# A nanobody against a MoaF-like domain

A glutamate sits on a strand of this target, a MoaF-like domain-containing protein from Bacteroidota, placing a negative charge among aromatic and aliphatic side chains. A nanobody approaching this site therefore meets both polar and greasy surface.

Target sequence: MDKYRNPIFSCLMAVIFWNCSPNSSPKSEGLISKTLEYDYGESVYHLTIESDSTLHWTAVQGTEKGLQGREIYRANWISKDKLFITWGEENGTGVSQVLDFEKGKVFNHLLFGRELYAGEGSIKIVKDSL

Starting nanobody: QVQLVESGGGLVQPGGSLRLSCAASGFTLKYHNVNWYRQVPGQGLEWVTSINRLGGTGYADSVKGRFTVSRDNPKSTVSLQMNSLKPEDTGVYYCMAALPRFNGNKHWGQGTQVTVSS

Folding the sequences together gives this model.
Amino acid sequence: MDKYRNPIFSCLMAVIFWNCSPNSSPKSEGLISKTLEYDYGESVYHLTIESDSTLHWTAVQGTEKGLQGREIYRANWISKDKLFITWGEENGTGVSQVLDFEKGKVFNHLLFGRELYAGEGSIKIVKDSL
Amino acid sequence: QVQLVESGGGLVQPGGSLRLSCAASGFTLKYHNVNWYRQVPGQGLEWVTSINRLGGTGYADSVKGRFTVSRDNPKSTVSLQMNSLKPEDTGVYYCMAALPRFNGNKHWGQGTQVTVSS
Repeated sequence: MDKYRNPIFSCLMAVIFWNCSPNSSPKSEGLISKTLEYDYGESVYHLTIESDSTLHWTAVQGTEKGLQGREIYRANWISKDKLFITWGEENGTGVSQVLDFEKGKVFNHLLFGRELYAGEGSIKIVKDSL
Repeated sequence: QVQLVESGGGLVQPGGSLRLSCAASGFTLKYHNVNWYRQVPGQGLEWVTSINRLGGTGYADSVKGRFTVSRDNPKSTVSLQMNSLKPEDTGVYYCMAALPRFNGNKHWGQGTQVTVSS
């Protein structure tokens, strides 16, 4: 009856916590060094996945033209052709997106403080490292 | 409840000045990029100027050096100072607020008439 409260259970819990360690890096392989074009109509952005944890974006058309940033992101594939990617920006903007490469769409959620906005646009790959 | 209202239009002689105001209520303007457009008689809607959420500005060539856009986020307003006005500046001026990185999520004002005539 007391075997389930044995120190062995505590060691198994510790092993489980080891598997949850920082080794759970974002899964963006296949996109590194690629540039994505985000088309929201009047505004267009380019976003380059630089590494497994960093991206760089530039506003190339619209009211924000010339603005840019380098951000730490987290991502994982939720299916073969859909990427969930999230980052925060230094100005306090939170960005969460689902990129649907099959349909060429981005589903975009922005967080400004407590204000949440949801919208969508088009995406395509415009630069490949090879 | 979301509202964007222009004011400050009117009749002015060539070479005169006007200051337009665009006041927001029901949403937080500081997160928006703001554009001014005008509808000139006999022409379509023409972009005039913009101010982004970080304060960067842009101007159409026809108004550079004469118009100045500014924002006052605590007062939820954007202002357009128009100097050295010309008859070709006559039109209905609209402000439009849009979030960055969205399609179709725009707030338009009702417009304010500017008439430059002797």

That glutamate is the target's Glu89. Numbering is sequential along each chain and follows no antibody scheme. Every structure and outcome here is computed, and none has been measured. Each mutant is built from the best design so far, called the reference, and compared with it. Mutations are always in the nanobody.

## First contacts across the binding loops

P100H changes a CDR3 proline that only grazes the target's Tyr45, Glu64 and Leu110. The mutant ranks lower. Histidine settles against Leu110, but the pose shifts, and the nanobody's Asn33, Asn52 and Leu54 lose packing against the target's Thr63 and Leu67. Proline may help by holding the loop in shape.

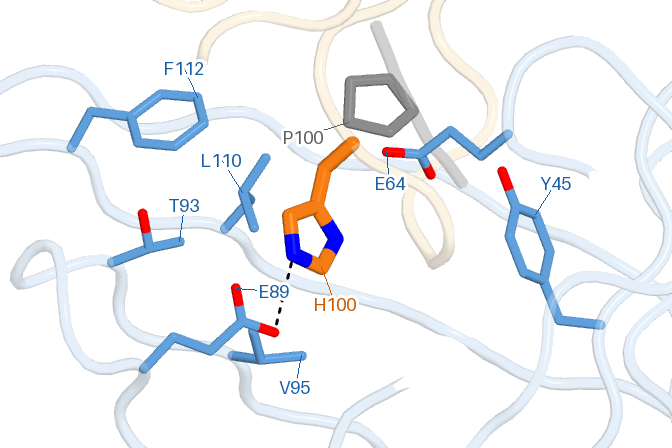
P100H near the target's Tyr45, Glu64 and Leu110, with the old side chain gray, the new one orange and target residues blue. The close-ups each come from a single predicted structure, whose polar contacts are dashed; the text goes by what most predictions agree on, which may be fewer bonds.

In CDR1, Tyr31 lies against the target's Phe112 and Glu115, and Y31F removes its hydroxyl. Computed binding hardly moves, so tyrosine stays. Phenylalanine keeps the Phe112 contact and gives up Glu115, suggesting that the ring matters more than the hydroxyl.

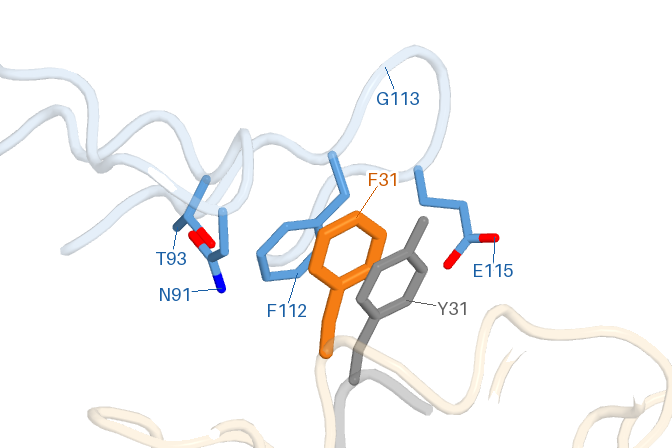
Y31F beside the target's Phe112 and Glu115.

N35P replaces an asparagine that hydrogen-bonds to the target's Thr63. The ranking is about the same, and the reference stands. Proline makes no lasting contact with the target, so this hydrogen bond appears dispensable.

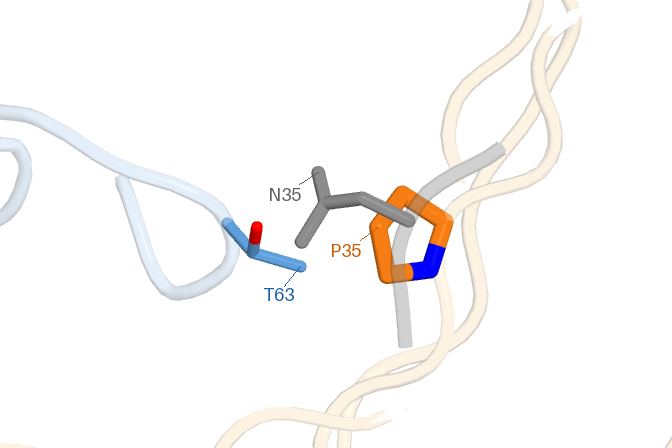
N35P with the target's Thr63.

Asn52 in CDR2 also rests against the target's Thr63, and N52Y makes it much bulkier. This is a predicted loss. Tyrosine keeps the contact and adds a hydrogen bond to the Thr63 backbone, but in CDR3, Arg101 loses its backbone bond to the target's Asn108 and Asn103 leaves the target's Tyr40. Accommodating the ring may disturb the neighbouring loop.

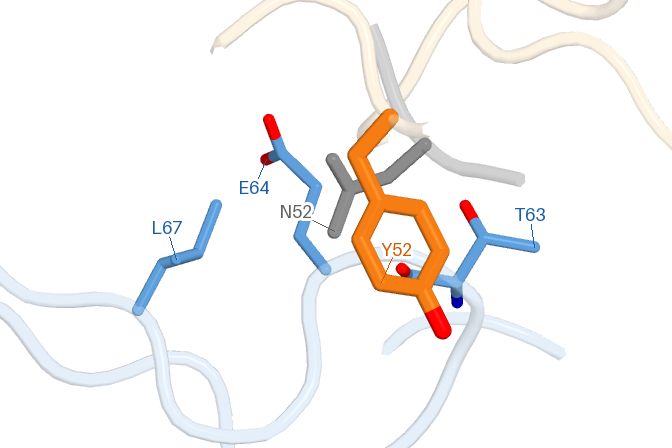
N52Y near the target's Thr63, Glu64 and Leu67.

## The strand face and its rim

N52T/R101Y/F102M changes Asn52, beside the target's Thr63, along with two CDR3 residues. Arg101 forms a salt bridge with the target's Glu89, lies against Tyr40, Tyr45 and Leu110, and makes a backbone bond to Asn108. Phe102 covers the target's Leu110, Tyr117, Ala118 and Gly119. Computed binding goes up, and this mutant becomes the reference.

Tyr101 retains the arginine's partners, exchanges the salt bridge for a hydrogen bond to Glu89, and adds packing with Val95 and a backbone bond to Tyr45. A ring with a polar tip plausibly suits an acid in hydrophobic surroundings. Thr52 now touches the target's Glu64, and Met102 covers the phenylalanine's patch except Gly119. Because the mutations arrive together, none can claim the gain alone.

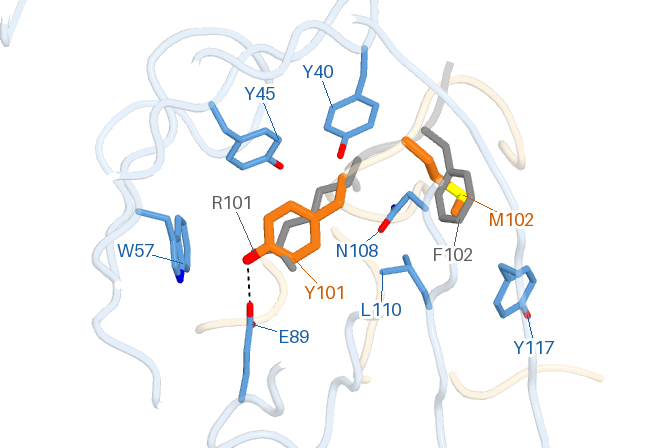
R101Y and F102M among the target's Tyr40, Tyr45, Glu89, Leu110 and Tyr117.

L54A trims a CDR2 leucine that touches the target's Leu67 and Asn91. The change is predicted to weaken binding. Alanine reaches only Leu67, and the neighbouring Arg53 loses packing against the target's Glu64. This edge of the site seems to need a larger side chain.

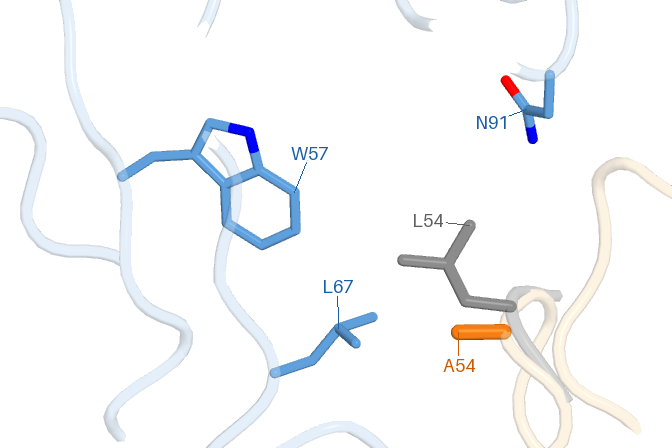
L54A near the target's Leu67 and Asn91.

L54F/M102F/K106E alters that same leucine, the methionine over the target's Leu110, Tyr117 and Ala118, and a lysine paired with the target's Glu42. The mutant ranks level with the reference and is not carried forward. Phe54 keeps the leucine's partners, Phe102 regains Gly119, and Glu106 has no stable contact. The salt bridge may be expendable, or its loss may be offset by the other mutations.

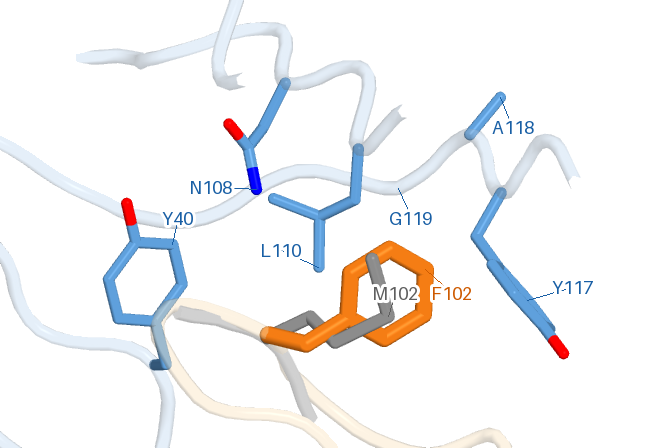
M102F over the target's Leu110, Tyr117, Ala118 and Gly119.

Leu99 of CDR3 nestles against the target's Leu110, Phe112 and Tyr117. With L99Y, computed binding goes down sharply. Tyrosine still meets both aromatic residues and even hydrogen-bonds to Tyr117, but it loses Leu110. The likely lesson is that this hydrophobic patch fits a branched aliphatic side chain, and an extra hydrogen bond cannot repay a poorer fit.

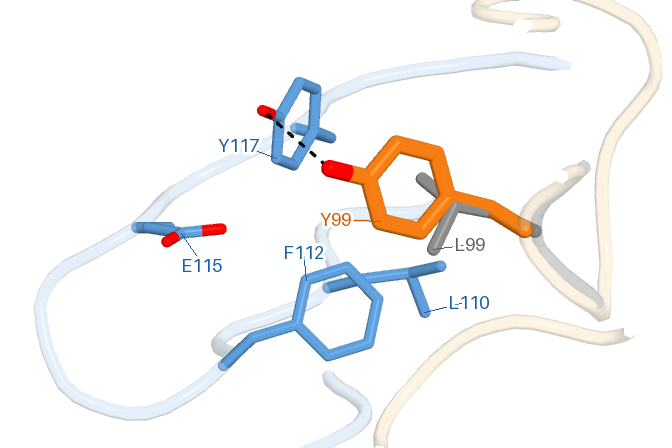
L99Y against the target's Leu110, Phe112 and Tyr117.

Y31T/L99A/Y101F shrinks Tyr31, which now touches the target's Gly92 and Phe112, cuts back Leu99 on its hydrophobic patch, and removes the Tyr101 hydroxyl that bonds to the target's Glu89. The result is a large predicted loss. Thr31 keeps only Phe112, and Ala99 scarcely reaches Leu110 and Tyr117. Phe101 picks up the target's Trp57 but loses Leu110 and the bond to Glu89. Any of these could contribute, and new CDR1 contacts with Phe112 and Tyr117 evidently do not compensate.

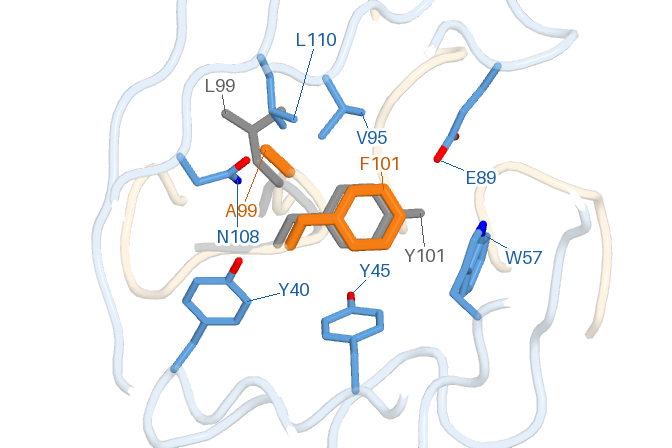
Y101F and L99A with the target's Tyr45, Trp57, Glu89, Val95 and Leu110.

## The glutamates and the aromatic patch

R53H replaces a CDR2 arginine that forms salt bridges with the target's Glu64 and Glu89. The mutant ranks far worse. Histidine hydrogen-bonds to Glu64 and Asn91, but the salt bridges are gone. Shorter and usually neutral, it is probably a poor substitute for a long, positive side chain between two acids.

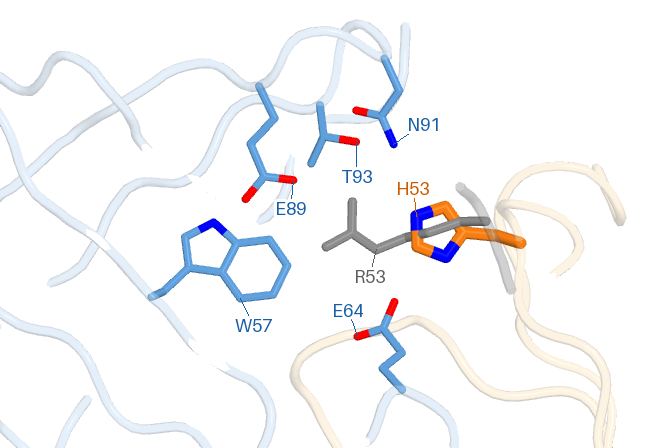
R53H near the target's Glu64, Glu89 and Asn91.

F27I/T28S/L99Q combines changes in CDR1 and CDR3. Phe27 only brushes the target's Glu115 and Tyr117, Thr28 bonds to Glu115 through both backbone and side chain, and Leu99 occupies its hydrophobic patch. Computed binding falls steeply. Ile27 remains peripheral, Ser28 keeps only the backbone bond, and Gln99 loses the target's Leu110. The cause is not isolated, though weakened Leu110 contact is common to every replacement of Leu99.

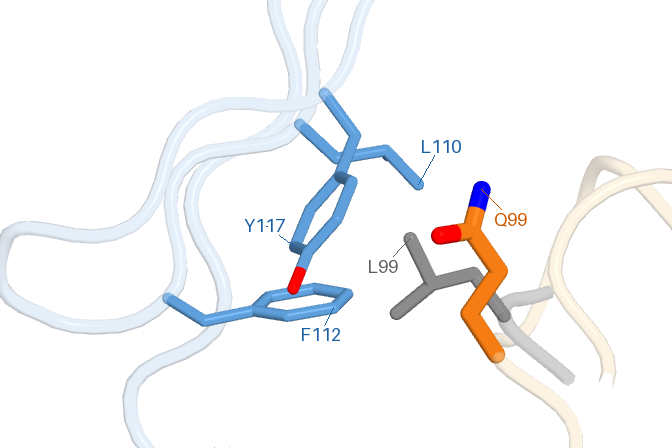
L99Q beside the target's Leu110, Phe112 and Tyr117.

His32 in CDR1 has no consistent contact with the target, and H32W gives it a larger ring system. This ranks higher and becomes the reference. Tryptophan lies against the target's Tyr117, while the nanobody's Tyr101 gains a backbone bond to Tyr40. The broad indole probably spans a gap that histidine leaves open.

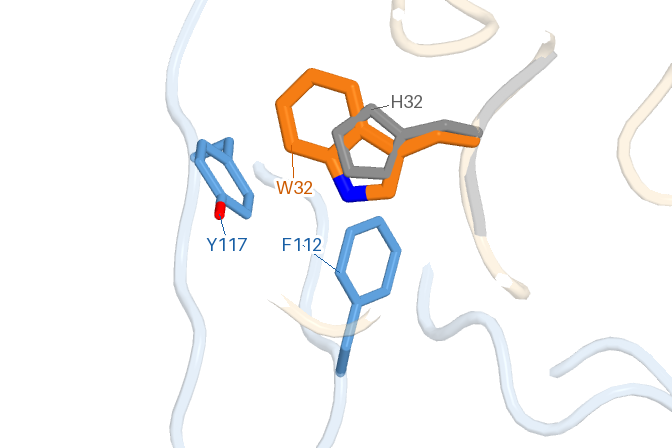
H32W near the target's Phe112 and Tyr117.

## The loops at the edges of the site

L54Y revisits the leucine beside the target's Leu67 and Asn91. It is predicted to strengthen binding and is carried forward. Tyrosine preserves both contacts and adds hydrogen bonds to Glu89 and Asn91, while the nanobody's Tyr31 also comes to touch Asn91. Unlike Leu99, this position has a partly polar neighbourhood that can use both ring and hydroxyl. The earlier phenylalanine made no such bonds, although its companion mutations blur that comparison.

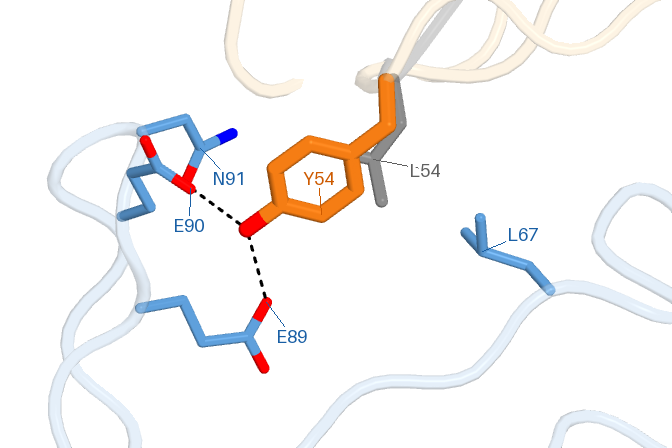
L54Y with the target's Leu67, Glu89 and Asn91.

N103D puts a negative charge on a CDR3 residue that makes only glancing contact with the target's Tyr40 and Glu42. The ranking is essentially unchanged, so asparagine remains. Aspartate presses against both and hydrogen-bonds to Ser43 and the Glu42 backbone. It also sits near the like charge of Glu42, which may cancel the benefit.

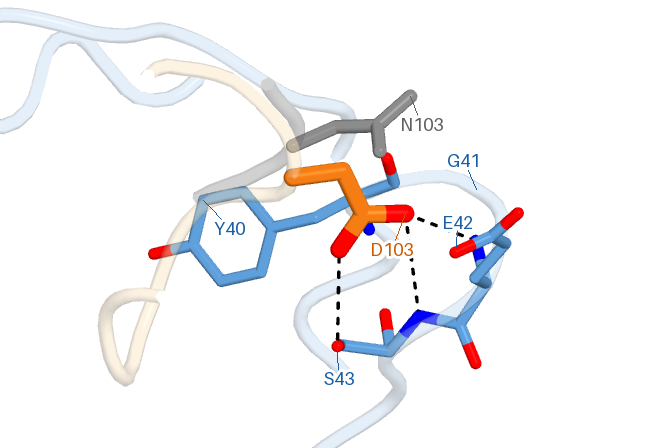
N103D beside the target's Tyr40, Glu42 and Ser43.

By now Tyr31 spreads across the target's Asn91, Gly92, Thr93 and Phe112. Y31N substitutes a small amide, and the mutant ranks worse. Asparagine hydrogen-bonds to Asn91 and Thr93 and still touches Phe112, but the broad packing is lost. Together with the neutral Y31F result, this suggests that aromatic surface is what the position contributes.

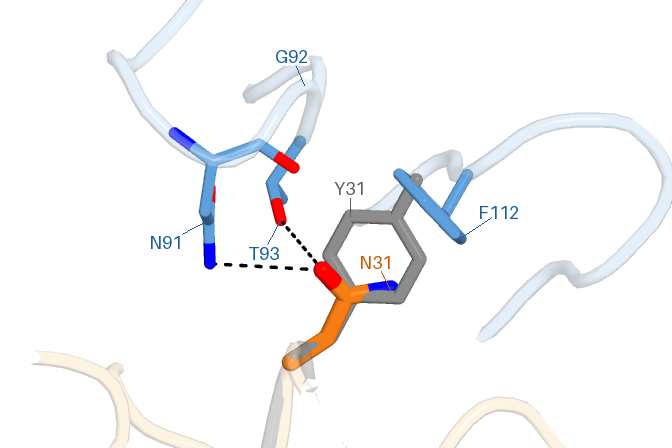
Y31N near the target's Asn91, Gly92, Thr93 and Phe112.

K30R exchanges one positive side chain for another where CDR1 hydrogen-bonds to the backbone of the target's Asn91. Computed binding holds steady, and lysine is kept. Arginine makes the same bond, so either donor seems adequate.

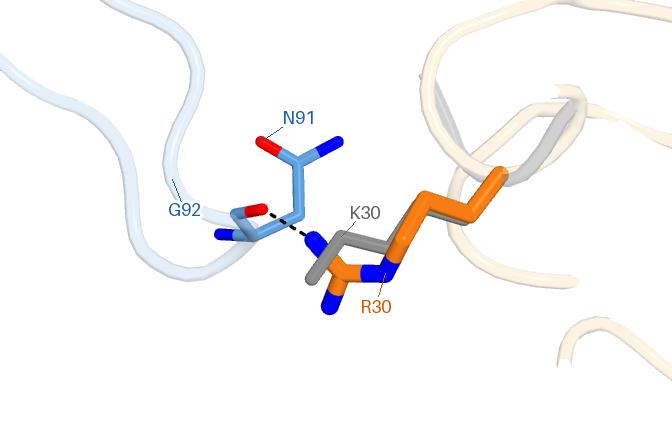
K30R next to the target's Asn91 and Gly92.

N33Q adds one methylene to an asparagine that lies against the target's Thr63 and Glu64 and hydrogen-bonds to the latter. The predicted loss is large. Glutamine retains Thr63 but loses Glu64 altogether. The amide chemistry is identical, so its placement is the likely problem.

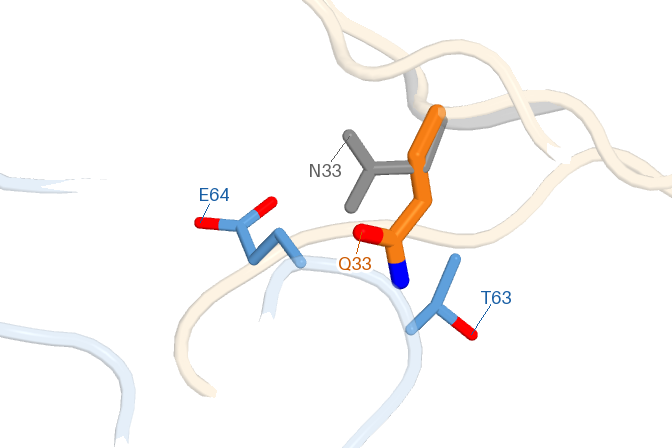
N33Q with the target's Thr63 and Glu64.

W32M puts a flexible hydrophobic chain in place of the indole resting on the target's Tyr117. Computed binding goes down, and tryptophan stays. Methionine hardly reaches Tyr117. As with the original histidine, the side chain appears too small to make good use of that ring.

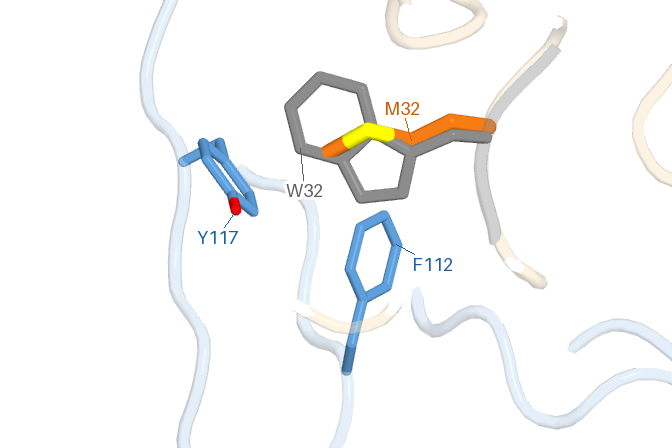
W32M near the target's Phe112 and Tyr117.

## The assembled interface

The best design overall carries H32W/N52T/L54Y/R101Y/F102M. It ranks far better than the starting nanobody, and its interface is predicted with confidence.

Final nanobody: QVQLVESGGGLVQPGGSLRLSCAASGFTLKYWNVNWYRQVPGQGLEWVTSITRYGGTGYADSVKGRFTVSRDNPKSTVSLQMNSLKPEDTGVYYCMAALPYMNGNKHWGQGTQVTVSS

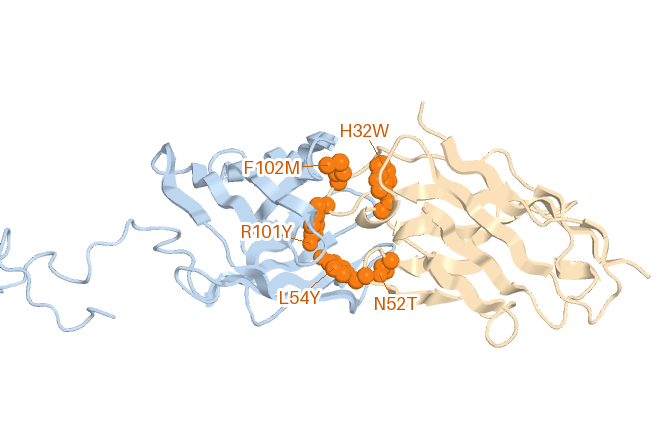
The final complex, with the target pale blue, the nanobody pale orange and side chains that differ from the start shown as orange spheres.

## What this target wants from a binder

The predictions favor close hydrophobic cover of the target's Leu110, Phe112 and Tyr117. In the nanobody, that means leucine at 99, tryptophan at 32, an aromatic ring at 31, and methionine or possibly phenylalanine at 102, with proline retained at 100.

Around the target's Glu64 and Glu89, they favor precisely placed polar partners: arginine at 53 to bridge the acids, asparagine at 33 to meet Glu64, and tyrosine at 54 to reach Glu89 and Asn91. Tyrosine at 101 also combines packing with a bond to Glu89, though its support, like that of threonine at 52, comes only from combined mutations. Nanobody positions 30, 35 and 103 tolerate the substitutions tried.

The changes to avoid are a bulky ring at 52 or 99, smaller side chains at 31, 32 or 54, a longer amide at 33, and histidine at 53 or 100. New hydrogen bonds bring no predicted gain here when they cost packing or salt bridges, and the favored side chains extend the interface while preserving its existing fit.